# Designing a minibinder against FlgC

The target is the bacterial flagellar basal-body rod protein FlgC.

Target sequence: MSFTHVMDVSATGLSAQRIRIGAISSNLANAQTTRTADGGPYQRKDVVFEQVMKGEYAGGVRVQRVIDDEKPPTLKYEPDHPDANEEGYVAYPNVNPIEEMVNMLEASKSYEANATVFETAKQLALRALEIGRA

Starting binder sequence: EEEEAREEIREKIEEIDEKHMEFFKKAAKFIKKLKDAKKDKDGNKDEIAEEAEEFEEEVIEDDKEIEELVEELEELEEKLEEIR

Co-folded model of the target and the binder:
């Protein structure tokens, strides 16, 4: 077991929350994006977590994948919009900015909690580094 | 040589910790901007989207930098074990 293993466990939690925060930021940035390179509206991103093993020990959590939310887009009647269909409707992303802001707050609090655990893990790793010299 | 390797590891660990805290501060600052934009009753959706896009780029950059630092720490750890 490496002396940094304790840090690696807590670091996977930080990485997972950074990826979640990034997905939320992408959702907020694209809440009104009616046309992407694929030709349709932006699809909300969601994050699926999984537990990982670091060597012989339980290793925390990581992002398994970033997926598209399956909720359908919202149709609005805007016939003058360049992305309007033949019936005059525009498909808007399935992003609720208020919900995304709540998710951002939750992710940030989780990040802070993991950062606190990481600080403890850092102190343990530094002590193990000193002891291992013997 | 062993003591030098230990110091390099110690410095890298501190650098990684600093980057984690720097990211948290950026996230906290962005959240404050979101809260302030919400209080402005105009519901400044374009401003929120611009801030979110800028922050998303910062997330990508910081995540990449932290990954590189972790890889460097792993290399330093391997170097120390070879000396021992």
């Amino acid at each position: 077991m490496s002396f940094t293993h304790v840090m690696d466990v807590s670091a996977t939690g930080l990485s997972a929350q950074r990826i979640r925060i990034g997905a939320i930021s992408s959702n907020l940035a694209n809440a009104q994006t009616t046309r992407t390179a694929d030709g349709g509206p932006y699809q909300r991103k969601d994050v699926v977590f999984e537990q990982v093993m670091k060597g012989e020990y339980a290793g925390g959590v990581r992002v398994q994948r970033v997926i598209d939310d399956e909720k359908p887009p919202t149709l609005k009647y805007e016939p003058d919009h360049p992305d309007a269909n033949e019936e005059g409707y525009v498909a808007y992303p399935n992003v609720n900015p208020i919900e995304e802001m709540v998710n951002m707050l939750e992710a940030s609090k989780s990040y802070e909690a993991n950062a606190t655990v990481f600080e403890t893990a850092k102190q343990l790793a530094l002590r193990a580094l000193e002891i291992g010299r013997a | 040589e062993e003591e030098e390797a230990r110091e390099e590891i110690r410095e890298k660990i501190e650098e990684i910790d600093e980057k984690h805290m720097e990211f948290f501060k950026k996230a906290a600052k962005f959240i404050k901007k979101l809260k302030d934009a919400k209080k402005d009753k105009d519901g400044n959706k374009d401003e929120i989207a611009e801030e979110a896009e800028e922050f998303e780029e910062e997330v990508i950059e910081d995540d990449k930098e932290i990954e590189e630092l972790v890889e460097e720490l792993e290399e330093l750890e391997e170097k120390l074990e070879e000396i021992r």

All structures and binding outcomes here are predictions from modeled complexes, not measurements.

## 1. Ala49→Ile

With Ala49→Ile, the binder is predicted to hold the target far more loosely. In the starting design, our template, Ala49 on helix 2 rests against target Ala29. The variant cannot be placed reliably, suggesting too little room for a branched side chain. The template stays unchanged.

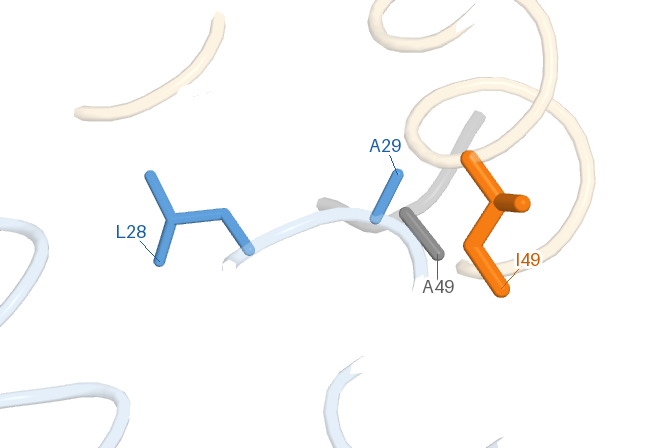
Ala49→Ile beside target Leu28 and Ala29, with the old side chain gray, the new one orange and target residues blue. Dashes in these pictures mark polar contacts in a single prediction; only those that persist from model to model count as bonds in the text.

## 2. Ile31→Gly

Given Ile31→Gly, we expect essentially unaltered binding. Ile31 on helix 1 lies against target Met104 and Leu105, whereas glycine only grazes Leu105. Binder Leu34 and Phe55 pick up contact with Met104, which may compensate. The template keeps Ile31.

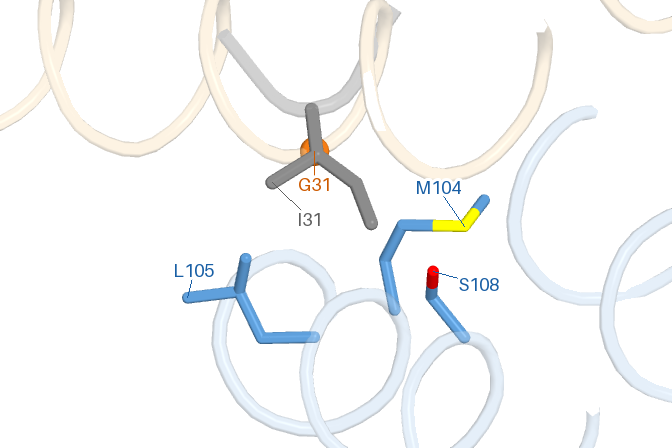
Ile31→Gly with target Met104, Leu105 and Ser108.

## 3. Phe23→Met

Phe23→Met is predicted to be highly detrimental to binding. The ring on helix 1 sits among target Arg18, Ile21 and Tyr111, but methionine retains only Arg18. A flexible chain apparently cannot replace the broad aromatic surface, so Phe23 stays.

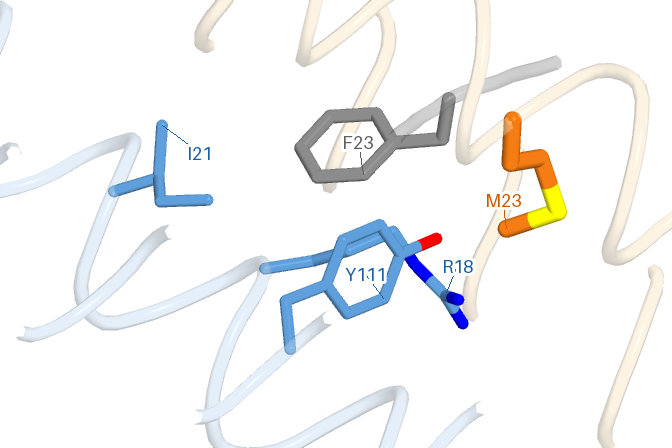
Phe23→Met with target Arg18, Ile21 and Tyr111.

## 4. Phe23→Leu

Phe23→Leu is flagged for a predicted affinity loss. Leucine also touches target Arg18 while giving up Ile21 and Tyr111. The penalty is smaller than for methionine, but hydrophobicity alone seems insufficient, and the mutation is dropped.

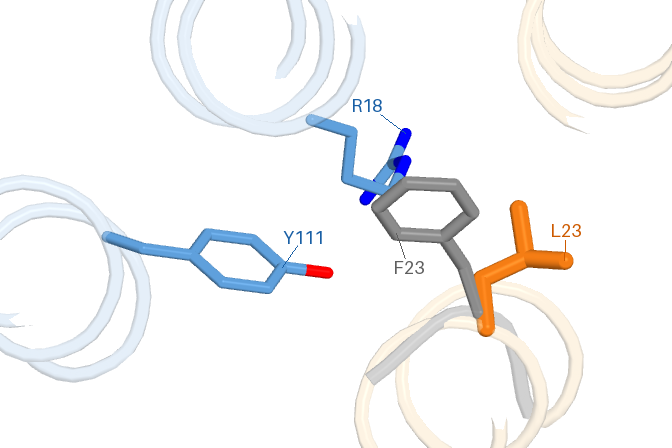
Phe23→Leu with target Arg18 and Tyr111, the old binder superimposed on the new pose.

## 5. Phe30→Trp

With Phe30→Trp, modeled binding is looser. Phe30 on helix 1 contacts target Leu28 and Met104, while tryptophan instead lies against target Ser25 and hydrogen-bonds to it. That bond probably does not repay the lost nonpolar packing. Phe30 is retained.

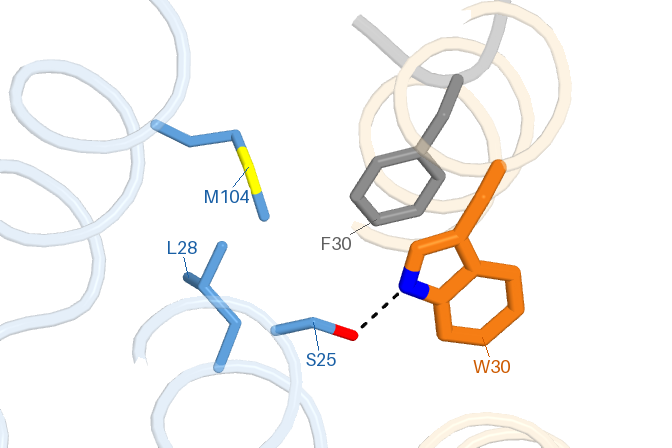
Phe30→Trp with target Ser25, Leu28 and Met104.

## 6. Leu80→Ile

Given Leu80→Ile, expected binding is about the same. Near the end of helix 2, leucine brushes target Leu129, and isoleucine brushes both Phe3 and Leu129. Such light contacts probably contribute little either way. The template is unchanged.

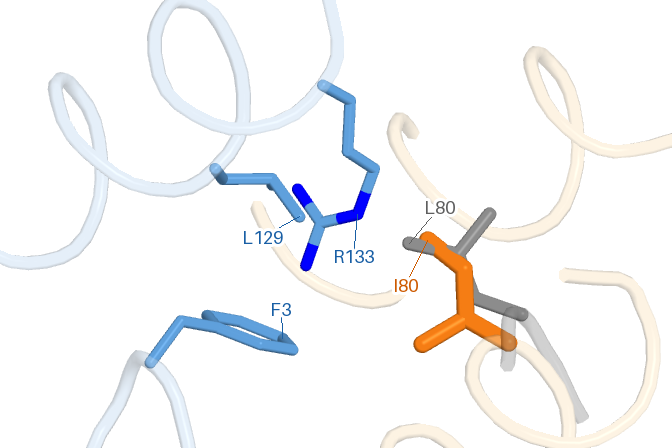
Leu80→Ile with target Phe3, Leu129 and Arg133.

## 7. Lys45→Arg + Ala52→His + Glu56→Lys

Lys45→Arg + Ala52→His + Glu56→Lys is predicted to harm binding severely. On helix 2, binder Lys45 hardly reaches target Gln32, but Ala52 nestles against target Leu28 and Ala29, and Glu56 against Ser26. The backbones of Ala52 and Glu56 also hydrogen-bond to target Ser25.

The variant has no dependable bound arrangement and is discarded. Crowding by histidine or the charge reversal could be responsible, but neither is tested alone.

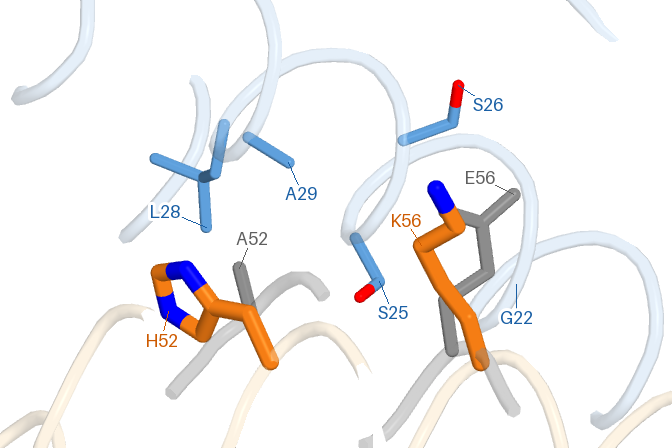
Ala52→His + Glu56→Lys with target Gly22, Ser25, Ser26, Leu28 and Ala29.

## 8. Ala49→Asp

For Ala49→Asp, the prediction flags an affinity loss. Aspartate still meets target Ala29, but binder Glu56 loses its backbone hydrogen bond to target Ser25. Together with the isoleucine result, this suggests that larger side chains fit poorly here, charged or not. Ala49 stays.

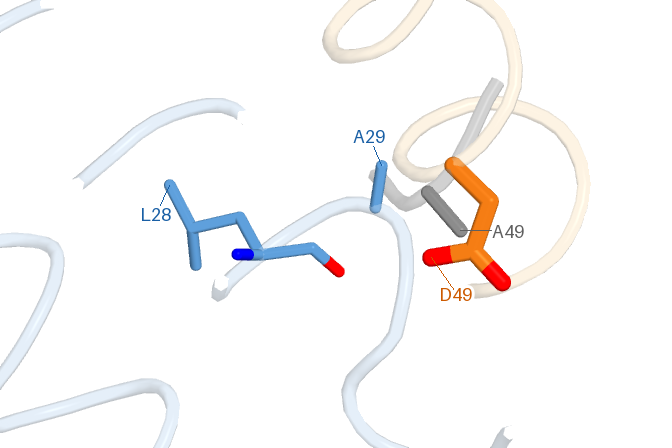
Ala49→Asp with target Leu28 and Ala29.

## 9. Leu34→Tyr + Glu53→Gly + Asp63→Asn

With Leu34→Tyr + Glu53→Gly + Asp63→Asn, predicted binding is far looser. In the template, Leu34 contacts target Leu28 and Met101, Glu53 skims target Ala29, and Asp63 forms a salt bridge with target Arg18.

The variant's placement is too uncertain to show new contacts. Tyrosine may crowd its neighbors, glycine may destabilize helix 2, and asparagine lacks the charge for a salt bridge. We cannot separate these effects, and none of the mutations is kept.

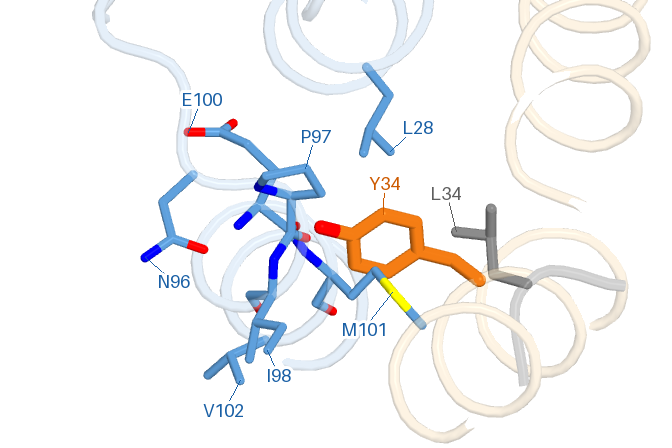
Leu34→Tyr with target Leu28, Asn96, Pro97, Ile98, Glu100, Met101 and Val102, the variant superimposed on the template's pose.

## 10. Ile9→Leu

Given Ile9→Leu, we expect little change in binding. Both isomers, early in helix 1, contact target Phe3 and Leu129, so this nonpolar patch seems to accept either shape. The template retains Ile9.

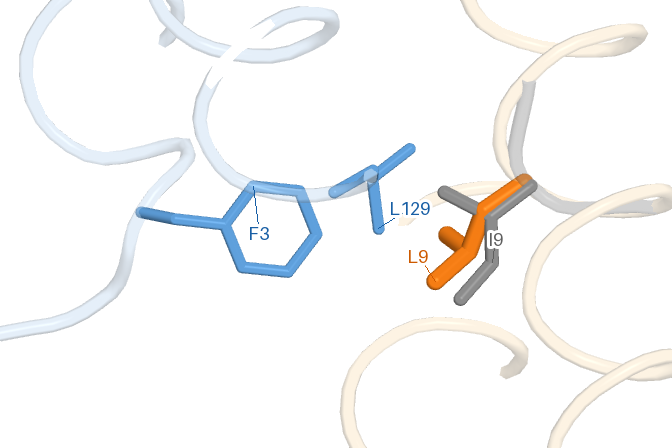
Ile9→Leu with target Phe3 and Leu129.

## 11. Phe23→Tyr

Phe23→Tyr is expected to be strongly detrimental to binding. Adding just a hydroxyl leaves the complex without a reliable geometry. The space among target Arg18, Ile21 and Tyr111 may offer that group neither room nor a well-placed hydrogen-bond partner. Phe23 remains.

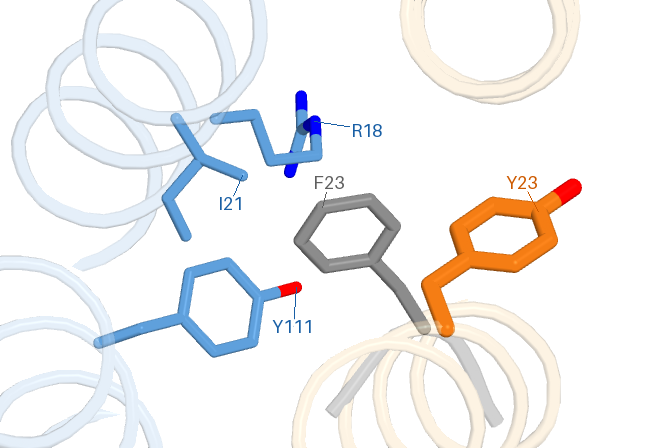
Phe23→Tyr with target Arg18, Ile21 and Tyr111, the variant superimposed on the template's pose.

## 12. Phe55→Leu

Phe55→Leu is flagged for lower computed affinity. Leucine on helix 2 preserves the contact with target Ile21 and adds Ser25, but binder Ala52 and Glu56 lose their backbone hydrogen bonds to that serine. The ring may help seat the helix, and the template keeps it.

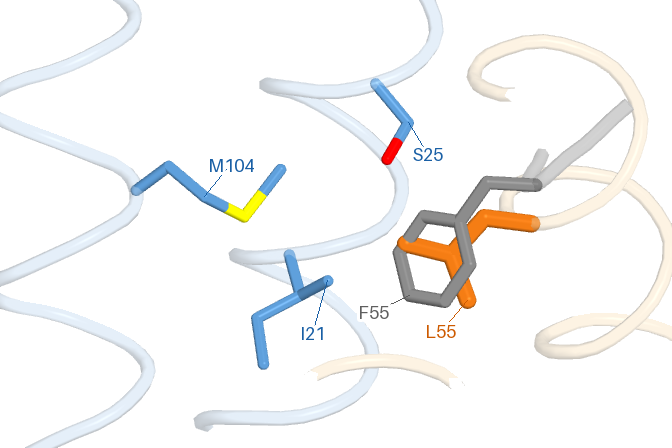
Phe55→Leu with target Ile21, Ser25 and Met104.

## 13. Glu2→Ile + Phe30→Ile + Lys35→Arg

With Glu2→Ile + Phe30→Ile + Lys35→Arg, the binder is predicted to attach more loosely. Position 2 makes no lasting target contact in either form. Ile30 gives up target Leu28 and Met104 and only grazes Ser25, while Arg35 loses lysine's contact with target Leu105. Lost packing at position 30 would echo the tryptophan variant, although its share is not isolated. The set is dropped.

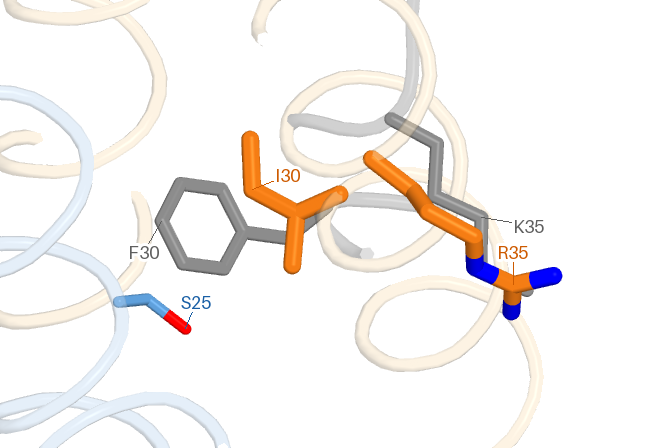
Phe30→Ile + Lys35→Arg with target Ser25, the old binder superimposed on the new pose.

## 14. His20→Val

Given His20→Val, we expect improved binding. Midway along helix 1, valine gives up histidine's side-chain hydrogen bonds to target Arg18 and Tyr111. It keeps the contacts with target Leu14 and Phe118 and the backbone hydrogen bond to Tyr111, and now also packs against that tyrosine.

This largely hydrophobic site may prefer a compact nonpolar residue, which is cheaper to bury. Helix 2 also gains contacts, with binder Val59, Asp63 and Leu73 reaching target Arg18, Ser15 and Met7, respectively. This variant becomes the template.

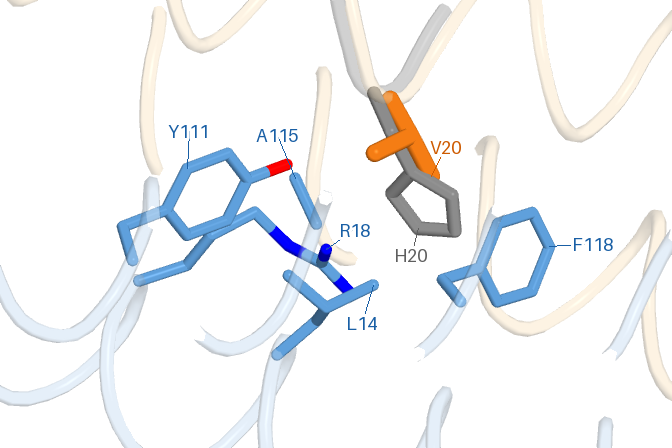
His20→Val with target Leu14, Arg18, Tyr111, Ala115 and Phe118.

## 15. Met21→Lys

Relative to the new template, Met21→Lys is predicted to benefit binding. Methionine on helix 1 only skims target Ala115 and Glu119. Lysine forms a salt bridge with Glu119, which plausibly outweighs repulsion from nearby target Lys122. Lys21 joins Val20 in the template.

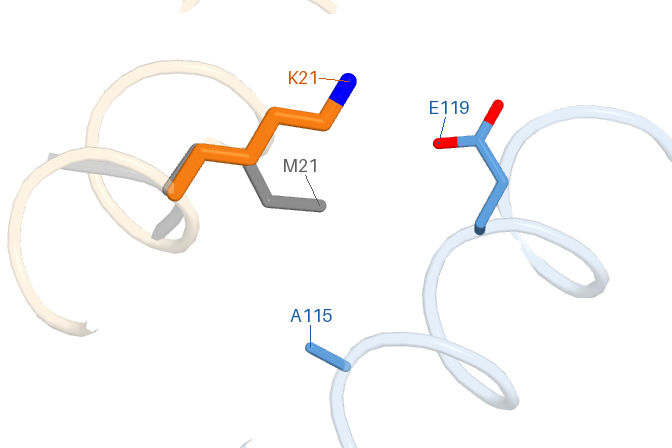
Met21→Lys with target Ala115 and Glu119.

## 16. Phe24→Tyr + Ala27→Leu + Ala28→Gln

Phe24→Tyr + Ala27→Leu + Ala28→Gln is flagged for a predicted affinity gain. On helix 1, Tyr24 preserves the ring's contacts with target Tyr111 and Glu112 and adds a hydrogen bond to Glu112. Leu27 rests against target Ile21 and Ser108, where alanine scarcely reached the serine. Gln28 hydrogen-bonds to target Ser108 from a position that had no stable contact.

Binder Phe30 loses touch with target Leu28, but the added packing and hydrogen bonds appear to outweigh this. The mutations are carried forward together, and none can be credited alone.

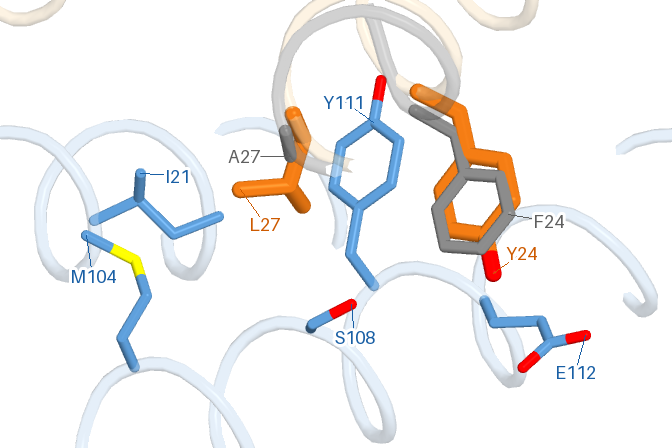
Phe24→Tyr + Ala27→Leu with target Ile21, Met104, Ser108, Tyr111 and Glu112.

## What FlgC wants from a binder

The best design carries His20→Val + Met21→Lys + Phe24→Tyr + Ala27→Leu + Ala28→Gln and is predicted to bind far better than the starting design.

Final binder sequence: EEEEAREEIREKIEEIDEKVKEFYKKLQKFIKKLKDAKKDKDGNKDEIAEEAEEFEEEVIEDDKEIEELVEELEELEEKLEEIR

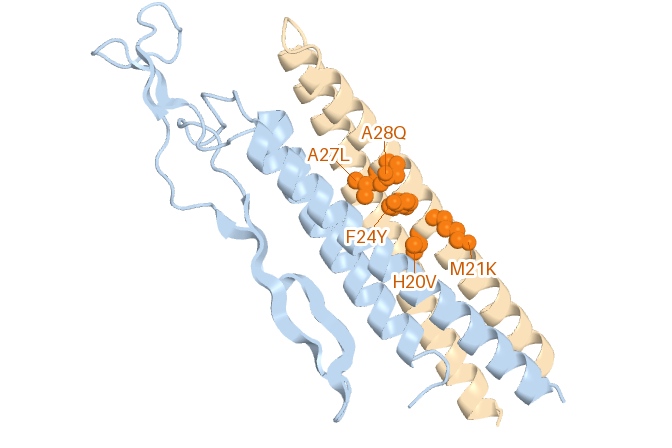
The final complex, with the target pale blue, the binder pale orange and side chains that differ from the start as orange spheres.

The predictions favor a hydrophobic center on helix 1: compact Val20 against target Leu14 and Tyr111, and phenylalanine at 23 among target Arg18, Ile21 and Tyr111. They also favor phenylalanine at binder positions 30 and 55, facing target Met104 and Ile21, and a small residue at 49 opposite target Ala29.

Around this center, they favor Tyr24, Leu27 and Gln28 as a group, adding packing and hydrogen bonds near target Ser108 and Glu112. Lysine is preferred to methionine at binder position 21, although its salt bridge to target Glu119 does not persist in the final model.

Binder positions 9, 31 and 80 tolerate the mutations tried. The predictions argue against enlarging Ala49 or replacing Phe23, Phe30 or Phe55, even with similar residues. Keeping Leu34, Ala52, Glu56 and Asp63 also looks prudent, though that evidence comes only from combined mutations.